User: What chemical problem does a binder face at this site on the YybH family protein from Actinomycetes?

Advisor: It has to cover hydrophobic side chains on the target's strands and a helix while accommodating the acidic residues around them, which are costly to bury without a partner. All structures and outcomes here are computed, not measured.

User: These are the sequences.

Target: MSGVTDPATLPGVFADAFNSGDPAAVERLFEPGAVFVTEPGHLVSGAGRRQATGDFLRLGVPIAITLRHSYVSDDIALLIGDFVIAGTGPGGDPVHIEGTATDVARRGADGCWRYVIDNPPGTDR

Starting minibinder, 64 residues: MRRRFSRYMRSLVKAFAGMAENGNELPPSFVDAALRFLRRYRADSDDFDDVLEREFEVLERYRR

A model of the two together, with the target as the first chain:
């Protein structure tokens, strides 16, 4: 299966992988050194990032992403997208988490685009 | 003067406070992120938005 060759498609591919519930499919879309912004002003990487991503997956609630803008310069892409994680979570509780993410992706030597910064808070203070 | 509250953090805090109130186990990383944010917000401002004060108390109690 080919990787992502158009960075504008990366958010949709991520949503599909996330909604499949397959952690490996999701993780293939991140560089090993990628960071996740947990809240405005704070980030995690490595095992911490993988744990945070996995925690969202384990909620079992689907994500929908609508790309607003894709800005590409050489091997760097800024991806601005609206996301909603909504549905029924653990114990039957309603879940609704939303935001406008400002993510960064990079084209690797293999020609495939992967997330390097996953920033759900976007420009929030 | 009040800070503009993060849309993402507001929805996240509300979701997990609700789950905690219903006895669900929460991922520690999300509870920690919520509490770090809410504590910083309170420390940096004359005013704390009462909209989330209840949720803050719920999550703080959960973490104890």
């Amino acid at each position: 299966m080919s990787g992502v060759t158009d960075p504008a498609t990366l958010p949709g591919v991520f949503a599909d992988a996330f909604n499949s519930g397959d952690p490996a499919a999701v993780e293939r879309l991140f560089e090993p050194g990628a960071v996740f912004v947990t809240e405005p002003g704070h980030l995690v990487s490595g095992a911490g990032r993988r744990q945070a991503t996995g925690d969202f997956l384990r909620l079992g609630v689907p994500i929908a992403i609508t790309l607003r803008h894709s800005y590409v310069s050489d091997d760097i892409a800024l991806l601005i997208g609206d996301f909603v994680i909504a549905g029924t979570g653990p114990g039957g509780d309603p879940v609704h988490i939303e935001g406008t993410a400002t993510d960064v992706a990079r084209r690797g030597a293999d020609g495939c685009w992967r997330y390097v910064i996953d920033n759900p808070p976007g420009t929030d203070r | 003067m009040r800070r503009r509250f993060s849309r993402y953090m507001r929805s996240l805090v509300k979701a997990f406070a609700g789950m905690a109130e219903n006895g669900n186990e929460l991922p520690p990383s999300f509870v920690d992120a919520a509490l770090r944010f809410l504590r910083r917000y309170r420390a940096d401002s004359d005013d704390f938005d009462d909209v989330l004060e209840r949720e803050f108390e719920v999550l703080e109690r959960y973490r104890r």

How do they meet?

Advisor: The binder's first helix lies against target I97 and E98, and its second runs past target D55, F56 and E39. Every edit is to the binder, and each variant is compared with the template, the best design so far.

User: What happens with S11D and N24Y?

Advisor: Together they are expected to hurt. In the first helix, D11 keeps serine's hydrogen bond to the target's E98 backbone but brings a negative charge near that glutamate. In the loop between the helices, Y24 trades a hydrogen bond to target D93 for packing on P90 and G91. Binder R7 also loses hydrogen bonds to target T100 and D124. Either edit could be responsible.

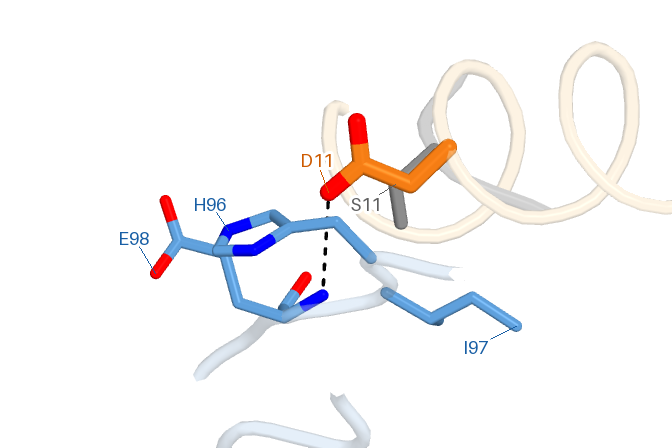
S11D beside target H96, I97 and E98, with the old side chain gray, the new one orange and target residues blue. Dashes in these pictures mark polar contacts in a single prediction; the text counts only contacts that most of the models share.

User: And A15P, in the first helix?

Advisor: This is expected to hurt binding. Alanine packs on target I97, whereas proline only grazes P94, H96 and I97. Proline also lacks the amide hydrogen a helix needs, so it may disturb the backbone.

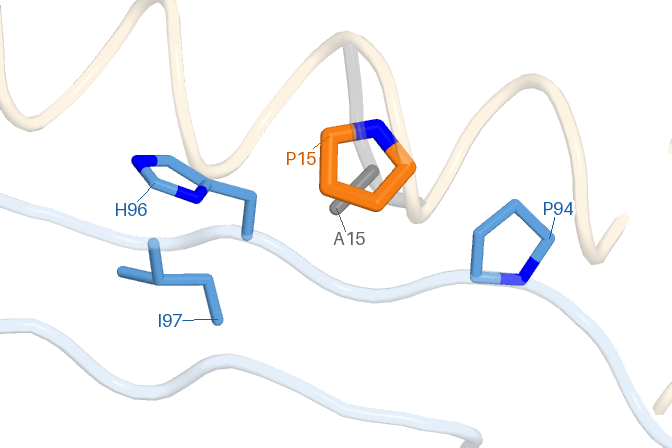
A15P with target P94, H96 and I97.

User: What about F37L, in the second helix?

Advisor: Little change is expected. Leucine packs on target E39 and P40 as phenylalanine does, suggesting that this contact needs no aromatic ring. The template stays as it is.

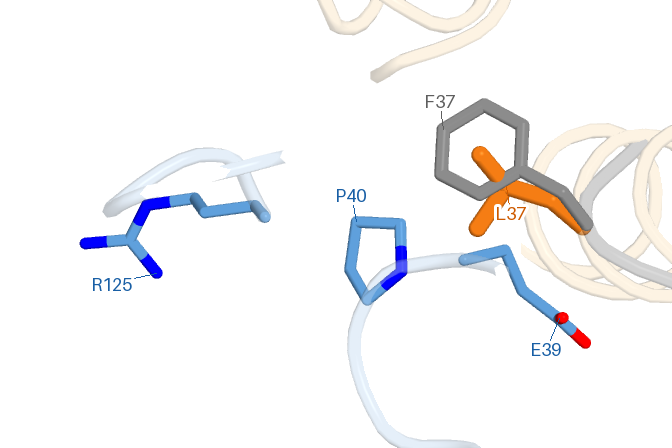
F37L with target E39, P40 and R125.

User: How does S29V fare?

Advisor: It is expected to help, and becomes the template. Near the start of the second helix, serine's hydrogen bond to target D55 gives way to valine packing on A52. Binder F16, M19 and P27 gain contact with target F56, V95 and L59, respectively. The added nonpolar packing plausibly outweighs an exposed hydrogen bond that competes with water.

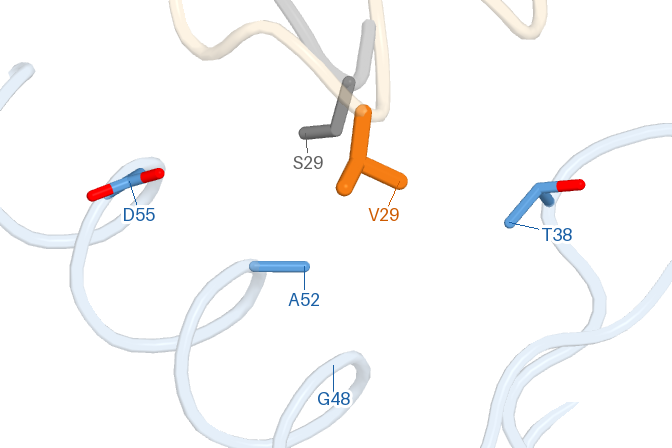
S29V with target T38, G48, A52 and D55.

User: What do L12Q and P27E do?

Advisor: The pair is expected to hurt badly. Q12 still touches target I97, but puts a polar amide against a hydrophobic side chain. In the connecting loop, E27 loses proline's contact with target L59 and sets an acid beside D55. Both look chemically mismatched, though their effects can't be separated.

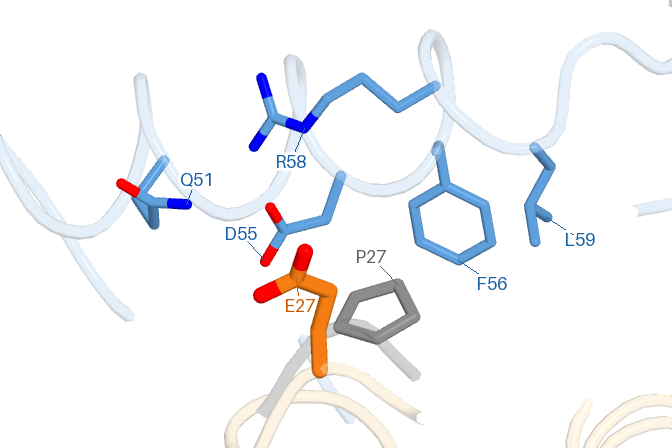
P27E with target Q51, D55, F56, R58 and L59.

User: And F5L with P28E?

Advisor: Predicted binding stays about level, so neither is kept. Position 5, in the opening loop, has no steady target contact with either residue. P28 only brushes target D55 and E28 makes no lasting contact, which may be why an acid is tolerated here.

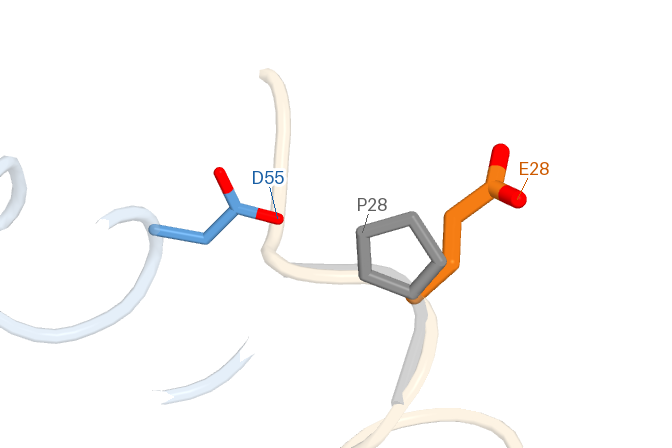
P28E with target D55.

User: What does N24H do?

Advisor: It is expected to hurt. Like asparagine, histidine packs on target P90 and hydrogen-bonds to D93, and it adds a bond to the P90 backbone. The contacts don't explain the decline.

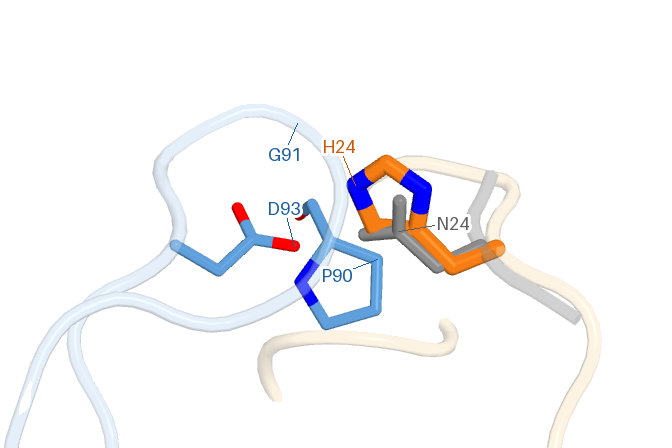
N24H with target P90, G91 and D93.

User: How about N24Y with F30R?

Advisor: Expect this combination to hurt a great deal. Y24 touches target P90 but loses the bond to D93. In the second helix, F30 packs on target F36, A52 and F56. Arginine keeps the aromatic neighbors and hydrogen-bonds to the A52 backbone, but carries a charge into nonpolar surroundings, a likely cost. Binder F16 also leaves target F56 and L59. Neither edit can be singled out.

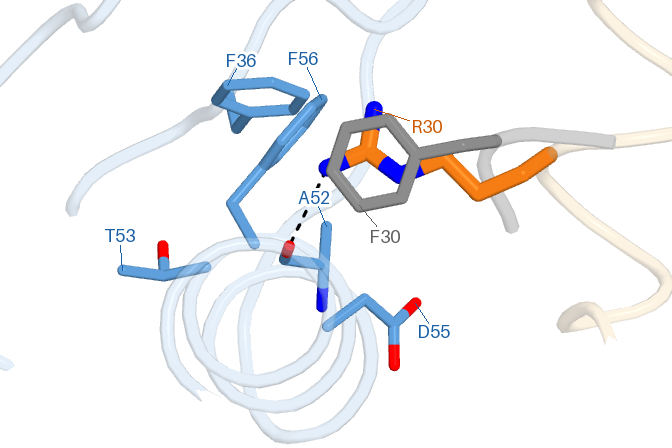
F30R with target F36, A52, T53, D55 and F56.

User: What about Y8F and A15T, both in the first helix?

Advisor: They are expected to make little difference and are not carried forward. F8 retains tyrosine's packing on target F83, I97, P120 and P121 and adds F56, so the hydroxyl seems dispensable. T15 keeps target I97, adds V95 and hydrogen-bonds to the H96 backbone. Binder F16 and M19 lose some hydrophobic contact, perhaps offsetting these gains.

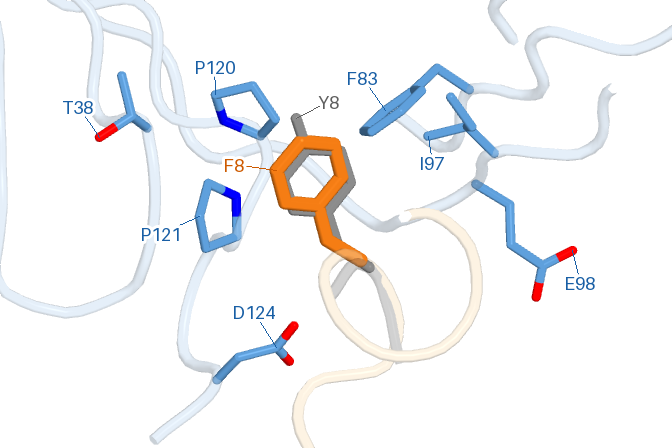
Y8F with target T38, F83, I97, E98, P120, P121 and D124.

User: And M19I with A33R?

Advisor: These are expected to hurt severely. Late in the first helix, isoleucine keeps methionine's contacts with target P90 and D93 but misses V95. In the second helix, R33 touches target T38 and loses alanine's contact with E39, forming no salt bridge. Binder P27 and V29 also lose target L59 and A52. Shorter reach at 19 or extra bulk at 33 could be the cause.

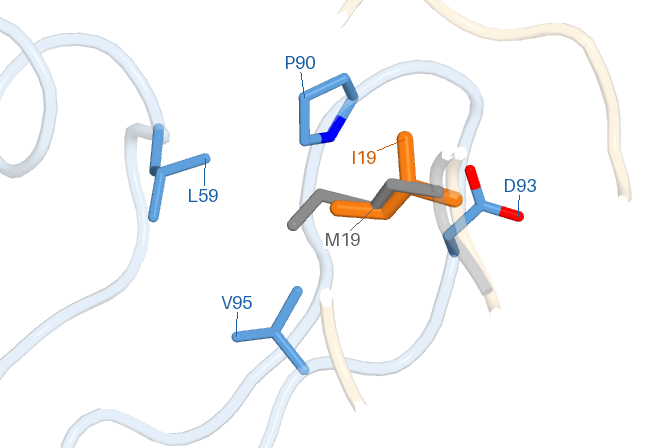
M19I with target L59, P90, D93 and V95.

User: What follows from A15H and M19V?

Advisor: This variant is expected to hurt binding sharply. H15 extends alanine's packing from target I97 to L59 and V95, but V19 holds none of methionine's contacts, and binder F16 loses target F56 and L59. Methionine's length may matter, although histidine could also be crowding its neighbors.

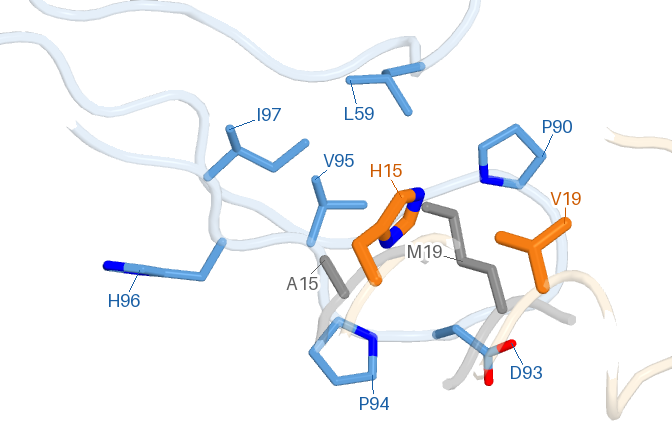
A15H and M19V with target L59, P90, D93, V95 and I97.

User: How does S6H, in the opening loop, compare?

Advisor: No real change is expected, and the template stands. Histidine gives up serine's hydrogen bond to target D124 and packs on R125. The backbone of binder Y8 picks up a bond to D124, which may compensate.

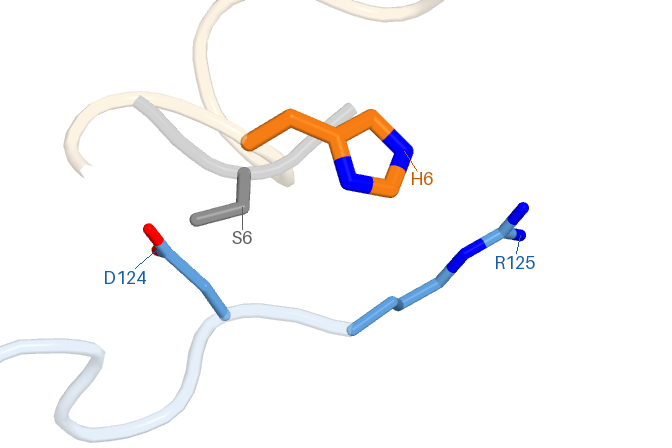
S6H with target D124 and R125.

User: What about R3H with N24H?

Advisor: The two are expected to hurt. H3, in the opening loop, removes a like charge near target R125 but also loses the packing there. H24 stays on target P90 without a bond to D93. Since N24H is unfavorable alone, R3H need not be contributing.

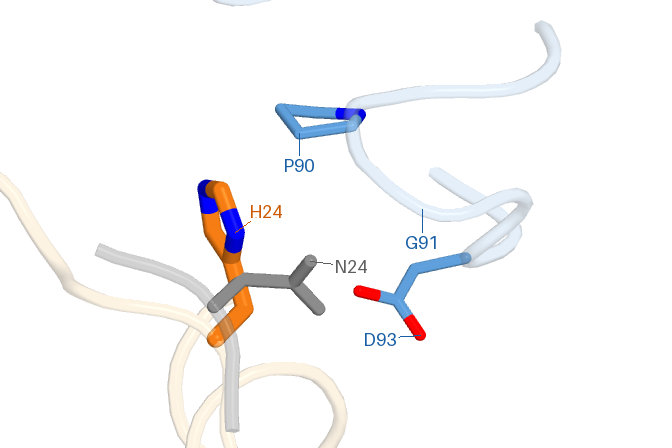
N24H with target P90, G91 and D93.

User: And A15P on the template that carries V29?

Advisor: Here it is expected to hurt heavily. The binder adopts a different pose, with P15 against target V37 and P40 instead of alanine's partner, I97. Both proline results fit the idea that this stretch needs a regular helix.

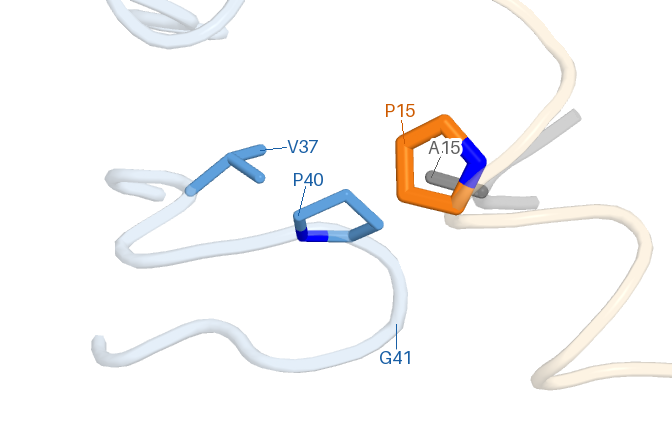
A15P with target V37, P40 and G41, the old binder laid onto the new pose.

User: What do R4N and R40I do?

Advisor: They are expected to hurt greatly, and the variant's placement is too uncertain to read contacts from. In the template, R4 in the opening loop has no steady partner, while R40 in the second helix hydrogen-bonds to the target's P40 backbone. Isoleucine's side chain cannot make that bond, but the cause remains unclear.

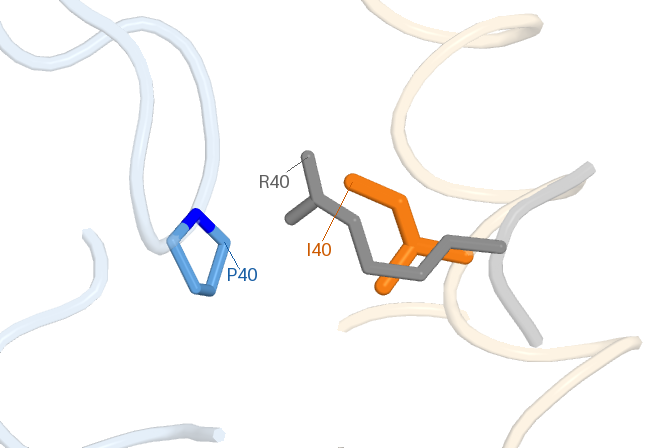
R40I with target P40, the variant laid onto the earlier design's pose.

User: How about F30Y with R40Y?

Advisor: That pairing is expected to hurt. Y30 keeps phenylalanine's packing on target F36, A52 and F56 and adds a hydrogen bond to the A52 backbone. Y40 loses arginine's bond to target P40 and finds no steady replacement. That loss may be the cost, though a partly buried hydroxyl at 30 could also contribute.

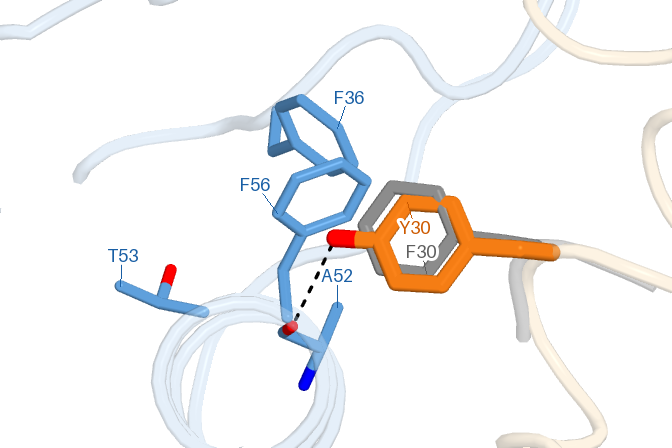
F30Y with target F36, A52, T53 and F56.

User: And F30P with F37Y?

Advisor: Together they are expected to help, and both join V29 in the template. P30 gives up target F36 and A52, keeps F56 and adds D55. It sits in the helix's first turn, where proline is generally easier to accommodate. Y37 keeps target E39 and P40, packs on R125 and hydrogen-bonds to its backbone. Binder L12 gains target F56, while F16 shifts from F56 and L59 to I97. Neither edit is tested alone, so the credit belongs to the pair.

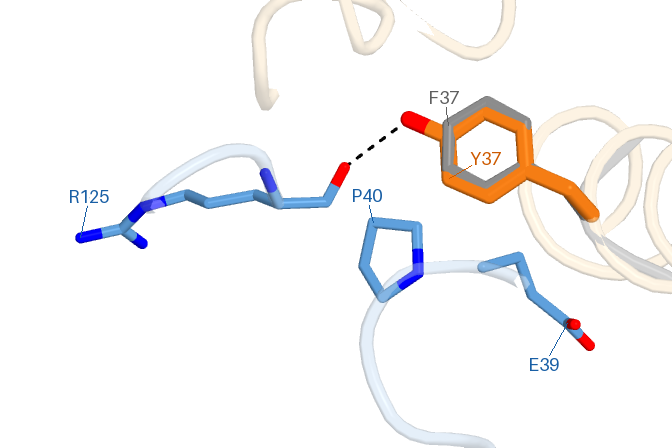
F37Y with target E39, P40 and R125.

User: What does D44E do?

Advisor: It is expected to be neutral and is not kept. Neither acid makes steady target contact from this point in the second helix, and the charge is unchanged.

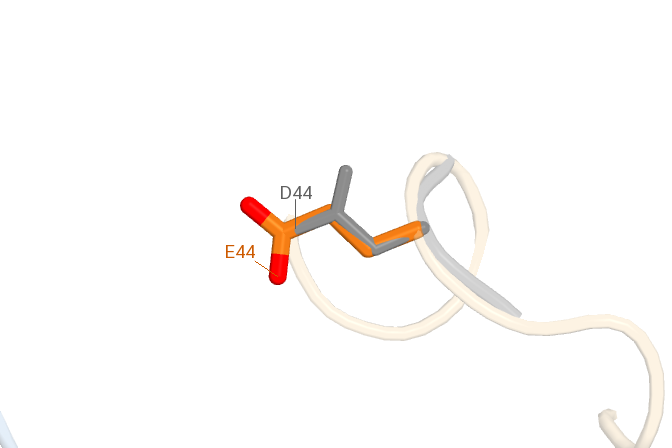
D44E, with no target residue close enough to be drawn.

User: Which design is best overall?

Advisor: The one carrying S29V, F30P and F37Y. Its predicted binding is far better than the start's, and its interface is modelled with confidence.

Final sequence: MRRRFSRYMRSLVKAFAGMAENGNELPPVPVDAALRYLRRYRADSDDFDDVLEREFEVLERYRR

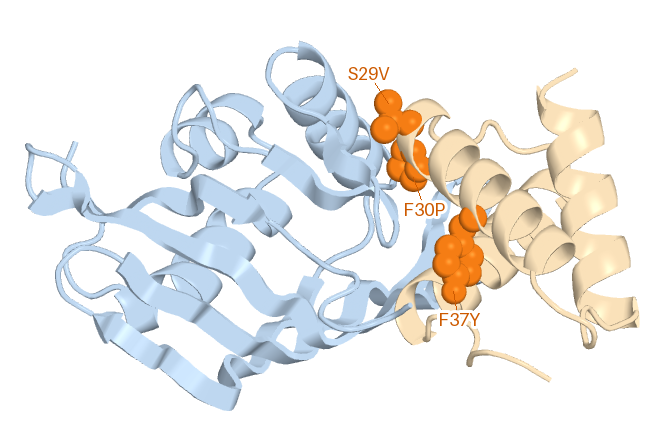
The whole final complex, with the target pale blue, the binder pale orange and side chains that differ from the start as orange spheres.

User: So what does this target want from a binder?

Advisor: The predictions favor a hydrophobic face on the first helix: an aromatic ring at binder position 8 against target F83, I97, P120 and P121, L12 and F16 against I97, and a long side chain such as M19 reaching L59 and P90. Position 15 does well with alanine and appears to tolerate threonine. Around target A52, D55 and F56, they favor compact nonpolar residues: P27, V29 and, when paired with Y37, P30. Position 37 accepts leucine or phenylalanine against target P40, while tyrosine also reaches the R125 backbone.

At the rim, the best design keeps salt bridges from binder R7 to target E98 and R36 to E39, and hydrogen bonds from N22 and N24 to D93 and R40 to the P40 backbone. Of these, only the preference for N24 is tested by a lone edit.

The predictions argue against proline at 15 and histidine at 24. Less certainly, because the edits come in pairs, they disfavor acids at 11 and 27 beside target acids, glutamine at 12, branched residues at 19, tyrosine at 24, arginine at 30 or 33, and replacing R40. An added hydrogen bond does not by itself improve predicted binding; the favored designs fit nonpolar side chains to the target's hydrophobic surface and keep polar partners at its edge.